# A minibinder at the edge of an immunoglobulin-like domain

The binder covers an exposed strand flanked by glutamates, together with a neighboring hydrophobic patch. This surface belongs to the bacterial spore germination immunoglobulin-like domain-containing protein from Bacillaceae.

Target sequence: MTTKASLYTGSVHHPSEEVESFTVTEENPSFKDVKVREVKGRYTVSGRACVSNGSFYYSVEDGHSVVLSETLLKVNKEAPNWTEFSIILPEMEGRTGNLFLNLYERDKGDGKVIHSYTVALP

Starting 78-residue binder: NRYYFFMKVKIKDGLSKRGLYLTLAQILKREYPDIKRATVDMEVEYDGEEYLIKANIKVDKNGSMQVTFKARRVPPPQ

The predicted pose of the binder on its target:
């Protein structure tokens, strides 16, 4: 009998220091150079897009619920060309932190979300 | 060539860890838009605590950035 034991001691804390590791990767076939700017709770998100149908979708969520419903944005050129986009988001009532803008395409054939890119709205 | 930088950042209270690291990556991209390889030592104030975070930035041949963060909490001074 082969036994693999997962020992977890999540309750043990070493007093000298805590170490964690996290990796963020920008690579995405459809979105790059994405930047966020915030003024008085209004976010402006800009970047470049390379999308098959000359359009893509975006929505805002907080990790639990949709905060801004899926919205279609048309761009000036379609794949394989890269083109600039800008999104001016409405004020998010009472919310600061833990908001995420998702950029994505929907597959022409079956409507599934593809090439999703997540932007923090800090 | 690998570059070495330092910065101090104060982050809004209440961000999740995912929100924290995505935000830090976005700050680094804004501050160092042309850098291919760098290490940034960050002093980060987050939820009332101080963290020392080492960010290793790599940009691949396609221009895509990858950032790996290693963080430790700084105990309060006595």
């Amino acid at each position: 009998m082969t036994t693999k034991a997962s020992l977890y001691t999540g309750s043990v804390h070493h007093p000298s220091e805590e170490v964690e590791s996290f990796t963020v990767t920008e690579e995405n076939p459809s979105f790059k150079d994405v930047k966020v700017r915030e003024v008085k709770g209004r976010y402006t998100v800009s970047g470049r897009a390379c999308v098959s149908n000359g359009s893509f979708y975006y929505s805002v969520e907080d990790g639990h619920s949709v905060v801004l419903s899926e919205t279609l944005l048309k761009v000036n050129k379609e794949a394989p060309n890269w083109t600039e986009f800008s999104i001016i988001l409405p004020e998010m009532e009472g919310r600061t932190g833990n908001l995420f803008l998702n950029l994505y395409e929907r597959d022409k054939g079956d409507g599934k979300v593809i090439h999703s890119y997540t932007v923090a709205l800090p | 060539n690998r570059y070495y930088f330092f910065m101090k950042v104060k982050i809004k209270d209440g961000l999740s860890k995912r929100g924290l690291y995505l935000t830090l990556a976005q700050i680094l991209k804004r501050e160092y838009p042309d850098i291919k390889r760098a290490t940034v030592d960050m002093e980060v104030e987050y939820d009332g605590e101080e963290y020392l975070i080492k960010a290793n930035i790599k940009v691949d041949k396609n221009g895509s950035m990858q950032v790996t963060f290693k963080a430790r909490r700084v105990p309060p001074p006595q």

The binder's strand 4 pairs with target residues E20 to E26, while helix 1 lies across target F22, V24, F100 and A120. However plausible they look, all structures and binding effects here are computed, not measured. Each mutant is made from the incumbent, the best design so far, and compared with it.

## Helix 1 and strand 4

Binder K29, in helix 1, forms a salt bridge with target E26 and touches target D33. Is binding better after K29H, or not?

Result: It is predicted to be far worse, and no reliable pose emerges. Histidine, shorter and mostly neutral, probably cannot replace lysine against these acidic residues.

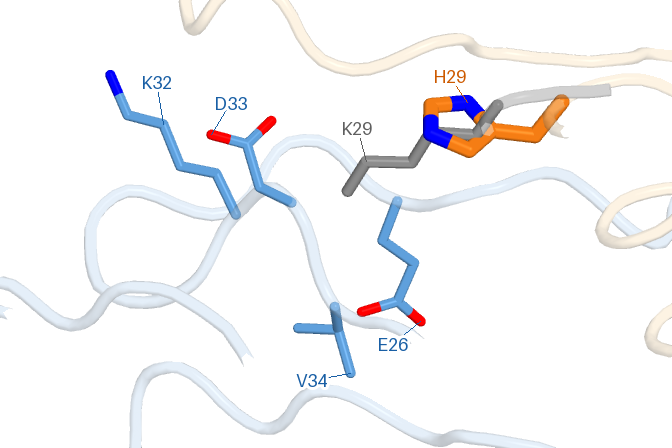
K29H is shown with the old side chain gray, the new one orange, and target E26, K32, D33 and V34 blue. Each close-up shows one of several predicted models, with close polar atoms joined by dashes; some don't hold up in repeat predictions, and the text doesn't count them.

On strand 4, binder T68 hydrogen-bonds to target T23. Does T68E tend to improve or spoil binding?

Result: It improves predicted binding and becomes the incumbent. Glutamate loses the hydrogen bond and only grazes target S21, F22 and T23, so the contacts do not explain the gain.

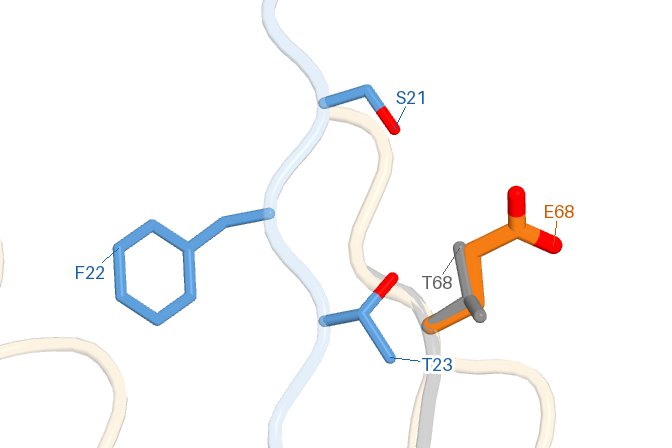
T68E is shown beside target S21, F22 and T23.

On the same strand, binder M65 rests against target E26 and bonds to it through the backbone, while E68 makes only glancing contact. Should we expect M65F+E68K to improve the binder?

Result: No, expect a decline. The pose shifts, and F65 keeps backbone pairing with target E26 but loses another hydrogen bond to it. K68 meets target T23, and binder Q66 bonds to target T25. Either mutation could be responsible.

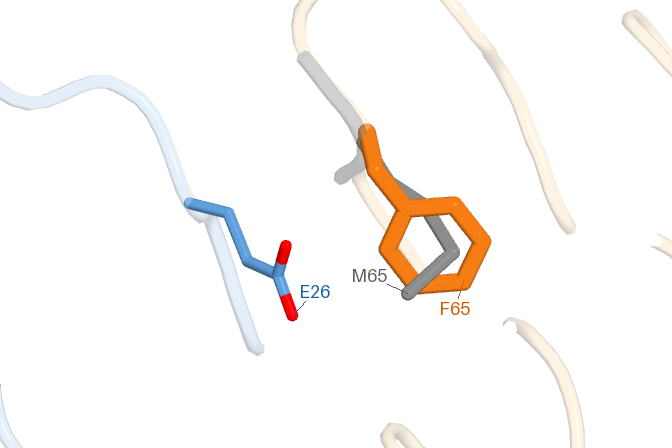
M65F is shown beside target E26.

Binder K17, early in helix 1, forms a salt bridge with target E20. Is binding better after K17R?

Result: Predicted binding is about unchanged, so the incumbent stays. Arginine keeps the bridge and lies closer against target E20, suggesting that either positive side chain serves.

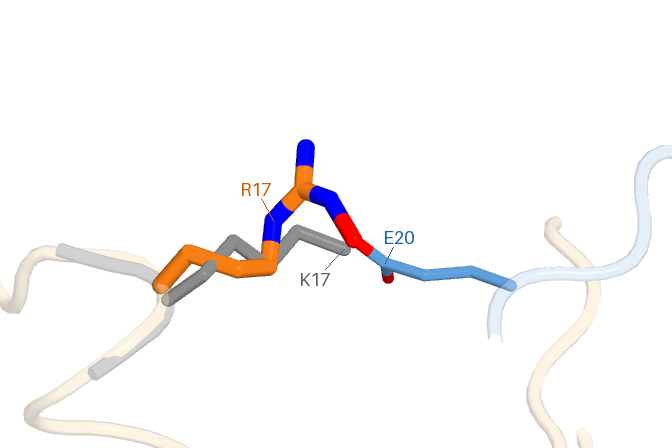
K17R is shown beside target E20.

Next along the helix, binder R18 forms a salt bridge with target E61, leans on target F100 and hydrogen-bonds to target T118. Does R18S help or harm binding?

Result: It harms predicted binding greatly, leaving no dependable pose. Serine is probably too short to span these partners, and it carries no charge.

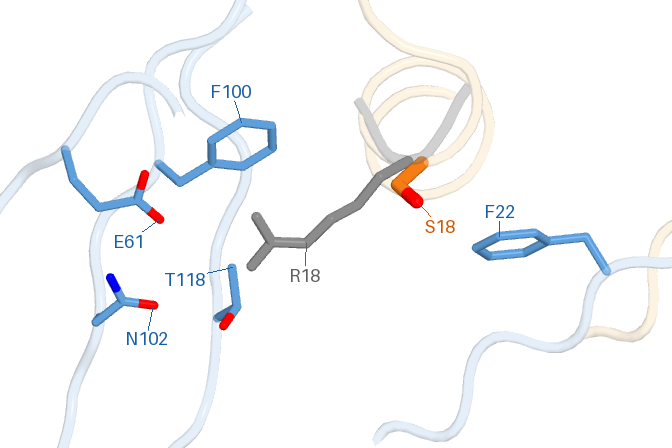
R18S is laid onto the incumbent's pose near target F22, E61, F100, N102 and T118.

Binder M65 holds strand 4 against target E26 through packing and backbone hydrogen bonds. If we introduce M65N, should the binder improve?

Result: No, expect a steep decline, with no convincing placement on the target. Asparagine is shorter, more polar and less suited to strands than methionine, which may unsettle the pairing.

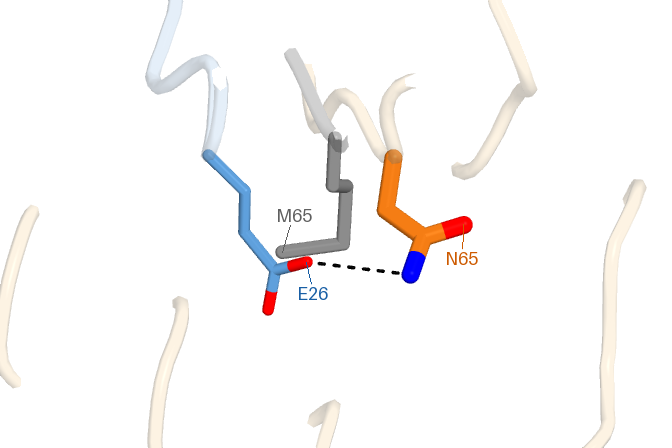
M65N is shown with target E26.

## The loop and the start of helix 1

Binder L15, in the loop before the helix, sits against target G97 and N98. Is binding better after L15M, or not?

Result: Better, the prediction says, and L15M joins T68E in the incumbent. Methionine contacts target P122 instead, perhaps because its flexible chain fits against the proline ring. Binder R18 loses its bridge to target E61, so that bridge appears dispensable.

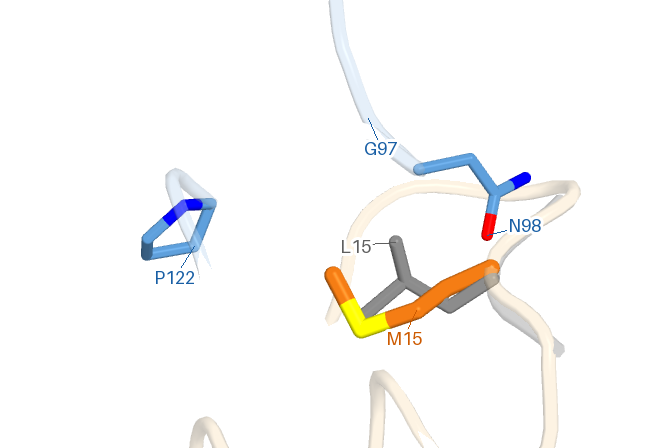
L15M is shown among target G97, N98 and P122.

Binder G19, in helix 1, just brushes target F100 and A120. Does G19M tend to improve or spoil binding?

Result: It spoils predicted binding severely, and the pose becomes uncertain. Glycine probably lets the helix approach the hydrophobic patch so closely that methionine has no room.

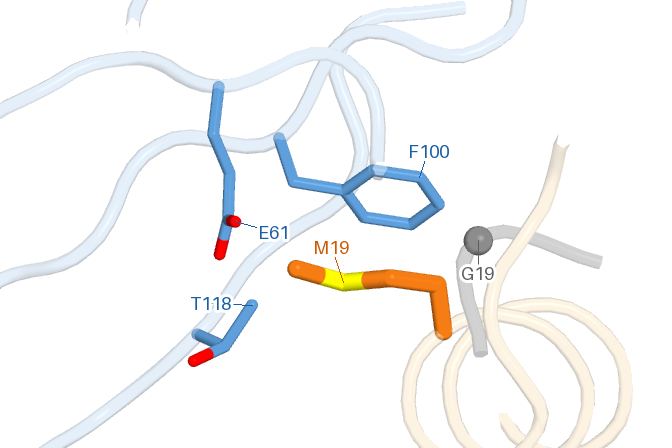
G19M is shown near target E61, F100 and T118.

## Along the target's exposed strand

Binder R72, at the end of strand 4, has only faint contact with target E17 and E18. Should we expect an improvement from R72G?

Result: No, a decline is expected. Glycine skims target E17 and V19. Losing a positive charge near the glutamates may matter, as may a more flexible strand end.

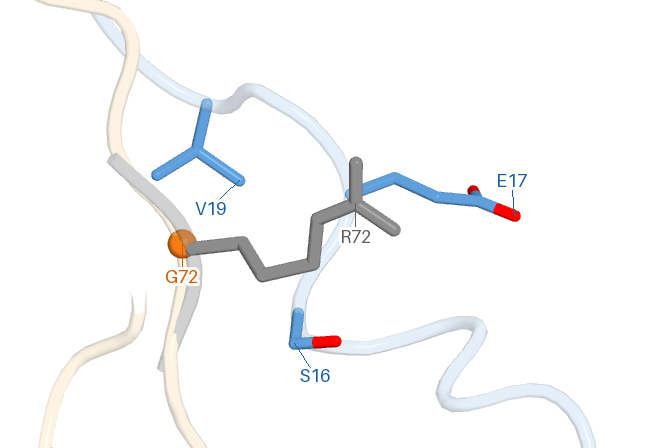
R72G is shown near target S16, E17 and V19, with the incumbent laid onto the mutant's pose.

Binder E68, on strand 4, now lightly touches target F22 and T23. Is binding better after E68L?

Result: No, it is predicted to be much worse, with no trustworthy pose. Since glutamate outranks both threonine and leucine, this position may be exposed and prefer a strongly polar residue, though its sparse contacts cannot settle the matter.

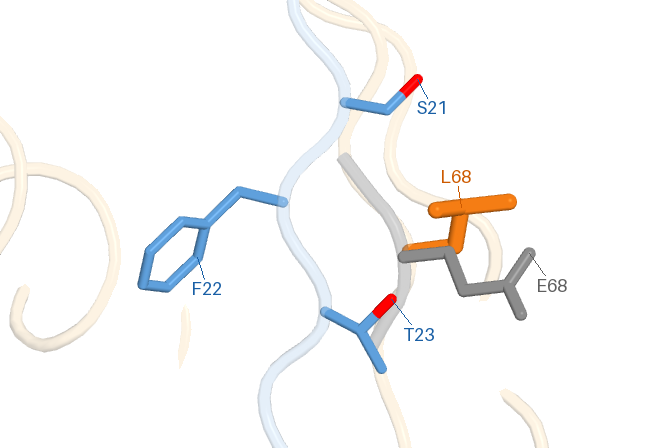
E68L is shown beside target S21, F22 and T23.

Binder K17 in the helix pairs with target E20, and binder Q66 on strand 4 rests on target T23. Does K17R+Q66K help or harm binding?

Result: It helps in the prediction, and both mutations enter the incumbent. R17 keeps the bridge and adds packing, K66 still touches target T23, and binder K29 loses contact with target D33. K17R alone makes little difference, which points to Q66K, whose charge may suit this acidic surface.

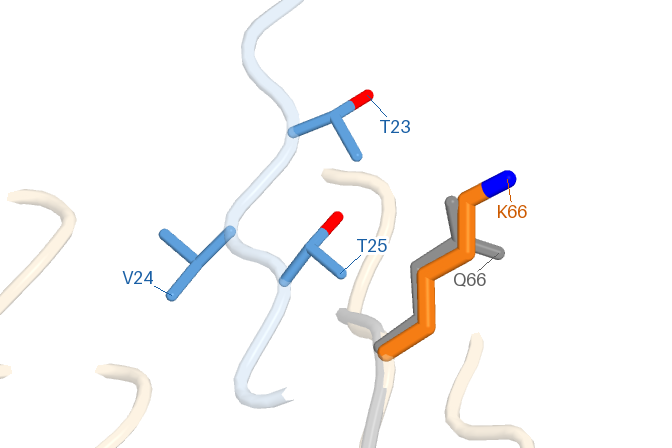
Q66K is shown beside target T23, V24 and T25.

Binder F69, on strand 4, pairs its backbone with target F22 and sets its ring against target F22 and V24. If we introduce F69L, should the binder improve?

Result: No, expect a large decline. Leucine keeps the backbone pairing but loses the packing, and binder M65 loses a hydrogen bond to target E26. A smaller hydrophobic side chain apparently cannot fill the ring's space.

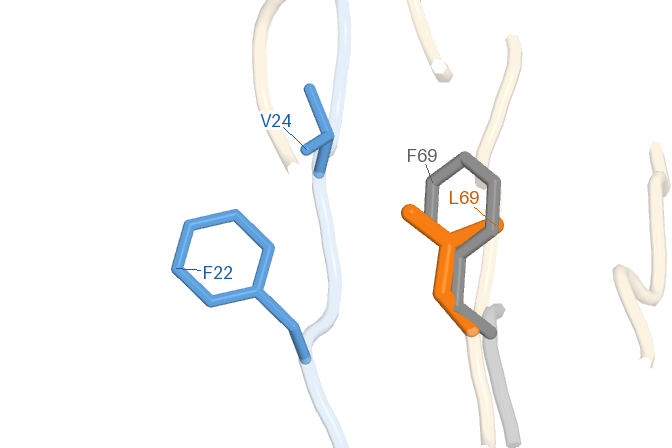
F69L is shown with target F22 and V24.

## The inner face of helix 1

Binder A25 places its methyl group against target V24. Is binding better after A25R, or not?

Result: Not better; the modelled binding is worse. Arginine still touches target V24 and adds a salt bridge to target E26 and a hydrogen bond to target Y117. Binder K66 and R72 also gain contacts, but binder L22 comes away from target V24. That lost hydrophobic packing may outweigh the additions.

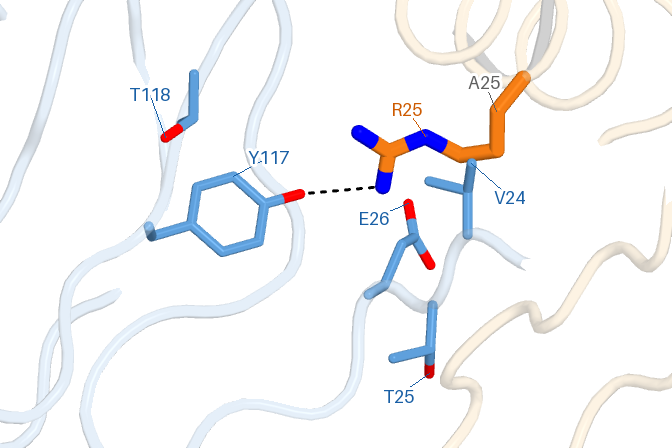
A25R is shown among target V24, T25, E26, Y117 and T118.

Binder R17 lies against target E20 in a salt bridge. Does the reversal R17K tend to improve or spoil binding?

Result: It seems to do neither in the prediction, and the incumbent keeps R17. Lysine retains the bridge, while binder R73 gains one with target E18. This supports Q66K as the source of the gain in K17R+Q66K.

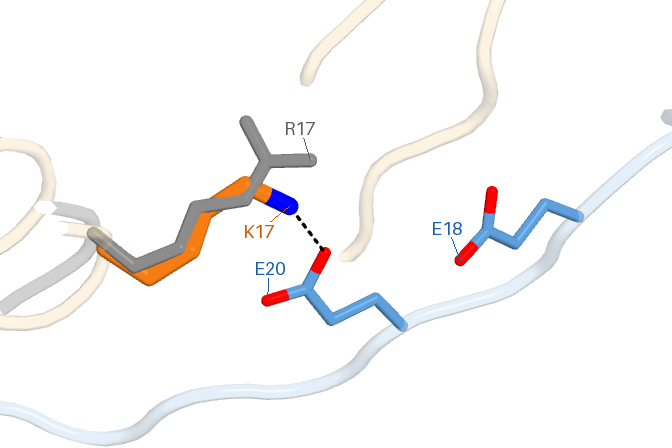
R17K is shown with target E18 and E20.

## Side chains of strand 4

The ring of binder F69 covers target F22 and V24. Should we expect F69Q to improve the binder?

Result: No, expect a sharp decline, with no reliable pose. Polar glutamine presumably suits this hydrophobic spot poorly. Together with F69L, this suggests a need for a large aromatic surface.

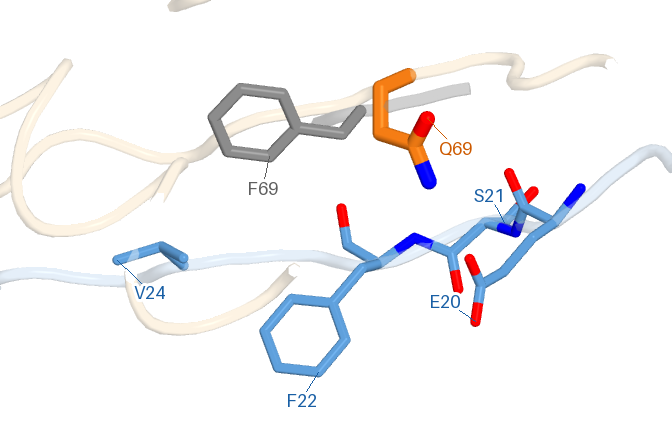
F69Q is laid onto the incumbent's pose near target E20, S21, F22 and V24.

Binder G63, at the start of the strand, scarcely reaches target E26. Is binding better after G63Y?

Result: No, it is computed to be far worse. Tyrosine finds no lasting partner. Binder R73 gains a bridge to target E18, but binder M65 loses a hydrogen bond to target E26 and binder F69 leaves target V24. Glycine may allow a backbone shape that keeps the strand seated.

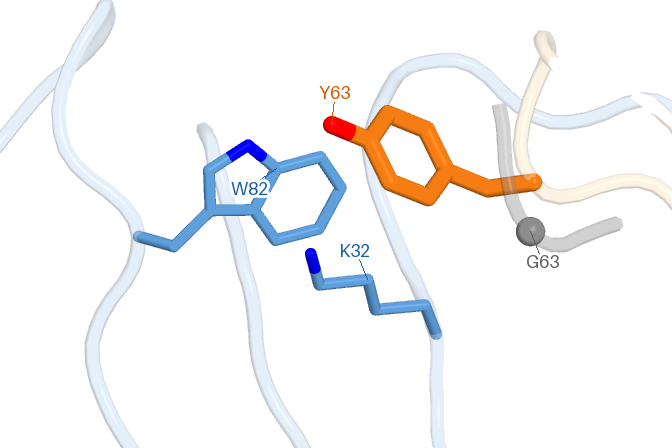
G63Y is shown with target K32 and W82, with the incumbent laid onto the mutant's pose.

Binder M65 still rests against target E26 and bonds to it through the backbone. Does M65N help or harm binding now that L15M+K17R+Q66K is present?

Result: It again harms predicted binding greatly. Asparagine keeps the backbone pairing with target E26 but loses the packing and the additional hydrogen bond, suggesting that pairing alone is not enough.

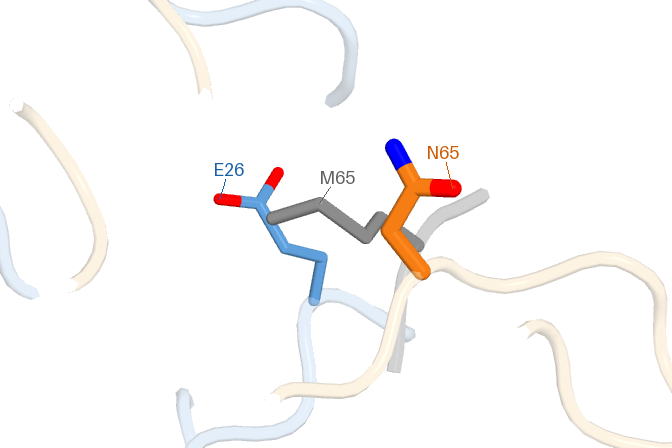
M65N is shown beside target E26.

## The whole interface

The best design carries L15M+K17R+Q66K+T68E. It is predicted to bind far better than the start, and its interface is modelled with confidence.

Its sequence: NRYYFFMKVKIKDGMSRRGLYLTLAQILKREYPDIKRATVDMEVEYDGEEYLIKANIKVDKNGSMKVEFKARRVPPPQ

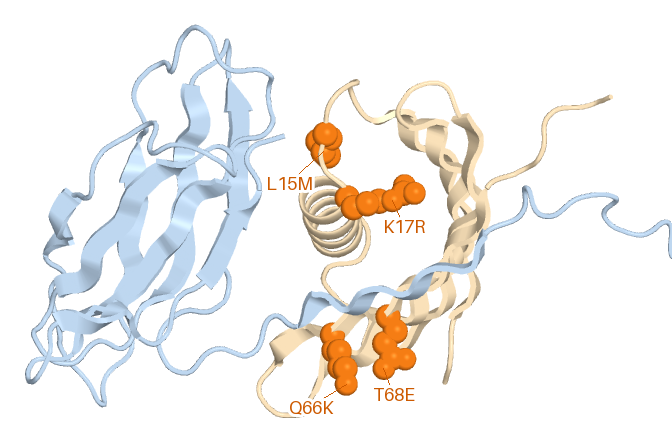
The final complex shows the target in pale blue, the binder in pale orange, and side chains that differ from the start as orange spheres.

The predictions favor a binder that pairs a strand with target E20 to E26, supported by methionine at binder position 65 and phenylalanine at 69. On helix 1, they favor the long, positive R18 and K29, with either lysine or arginine at 17 facing target E20. Binder L22 covers the hydrophobic patch, though no mutant tests it directly. Methionine at binder position 15, beside target P122, is preferred to leucine.

Positive charge appears useful at binder positions 66 and 72, but this acidic target does not reward it everywhere: glutamate is the best residue tried at 68, and alanine beats arginine at 25. The predictions disfavor bulk in place of binder G19 or G63, leucine at 68, and smaller side chains at 18, 65 or 69.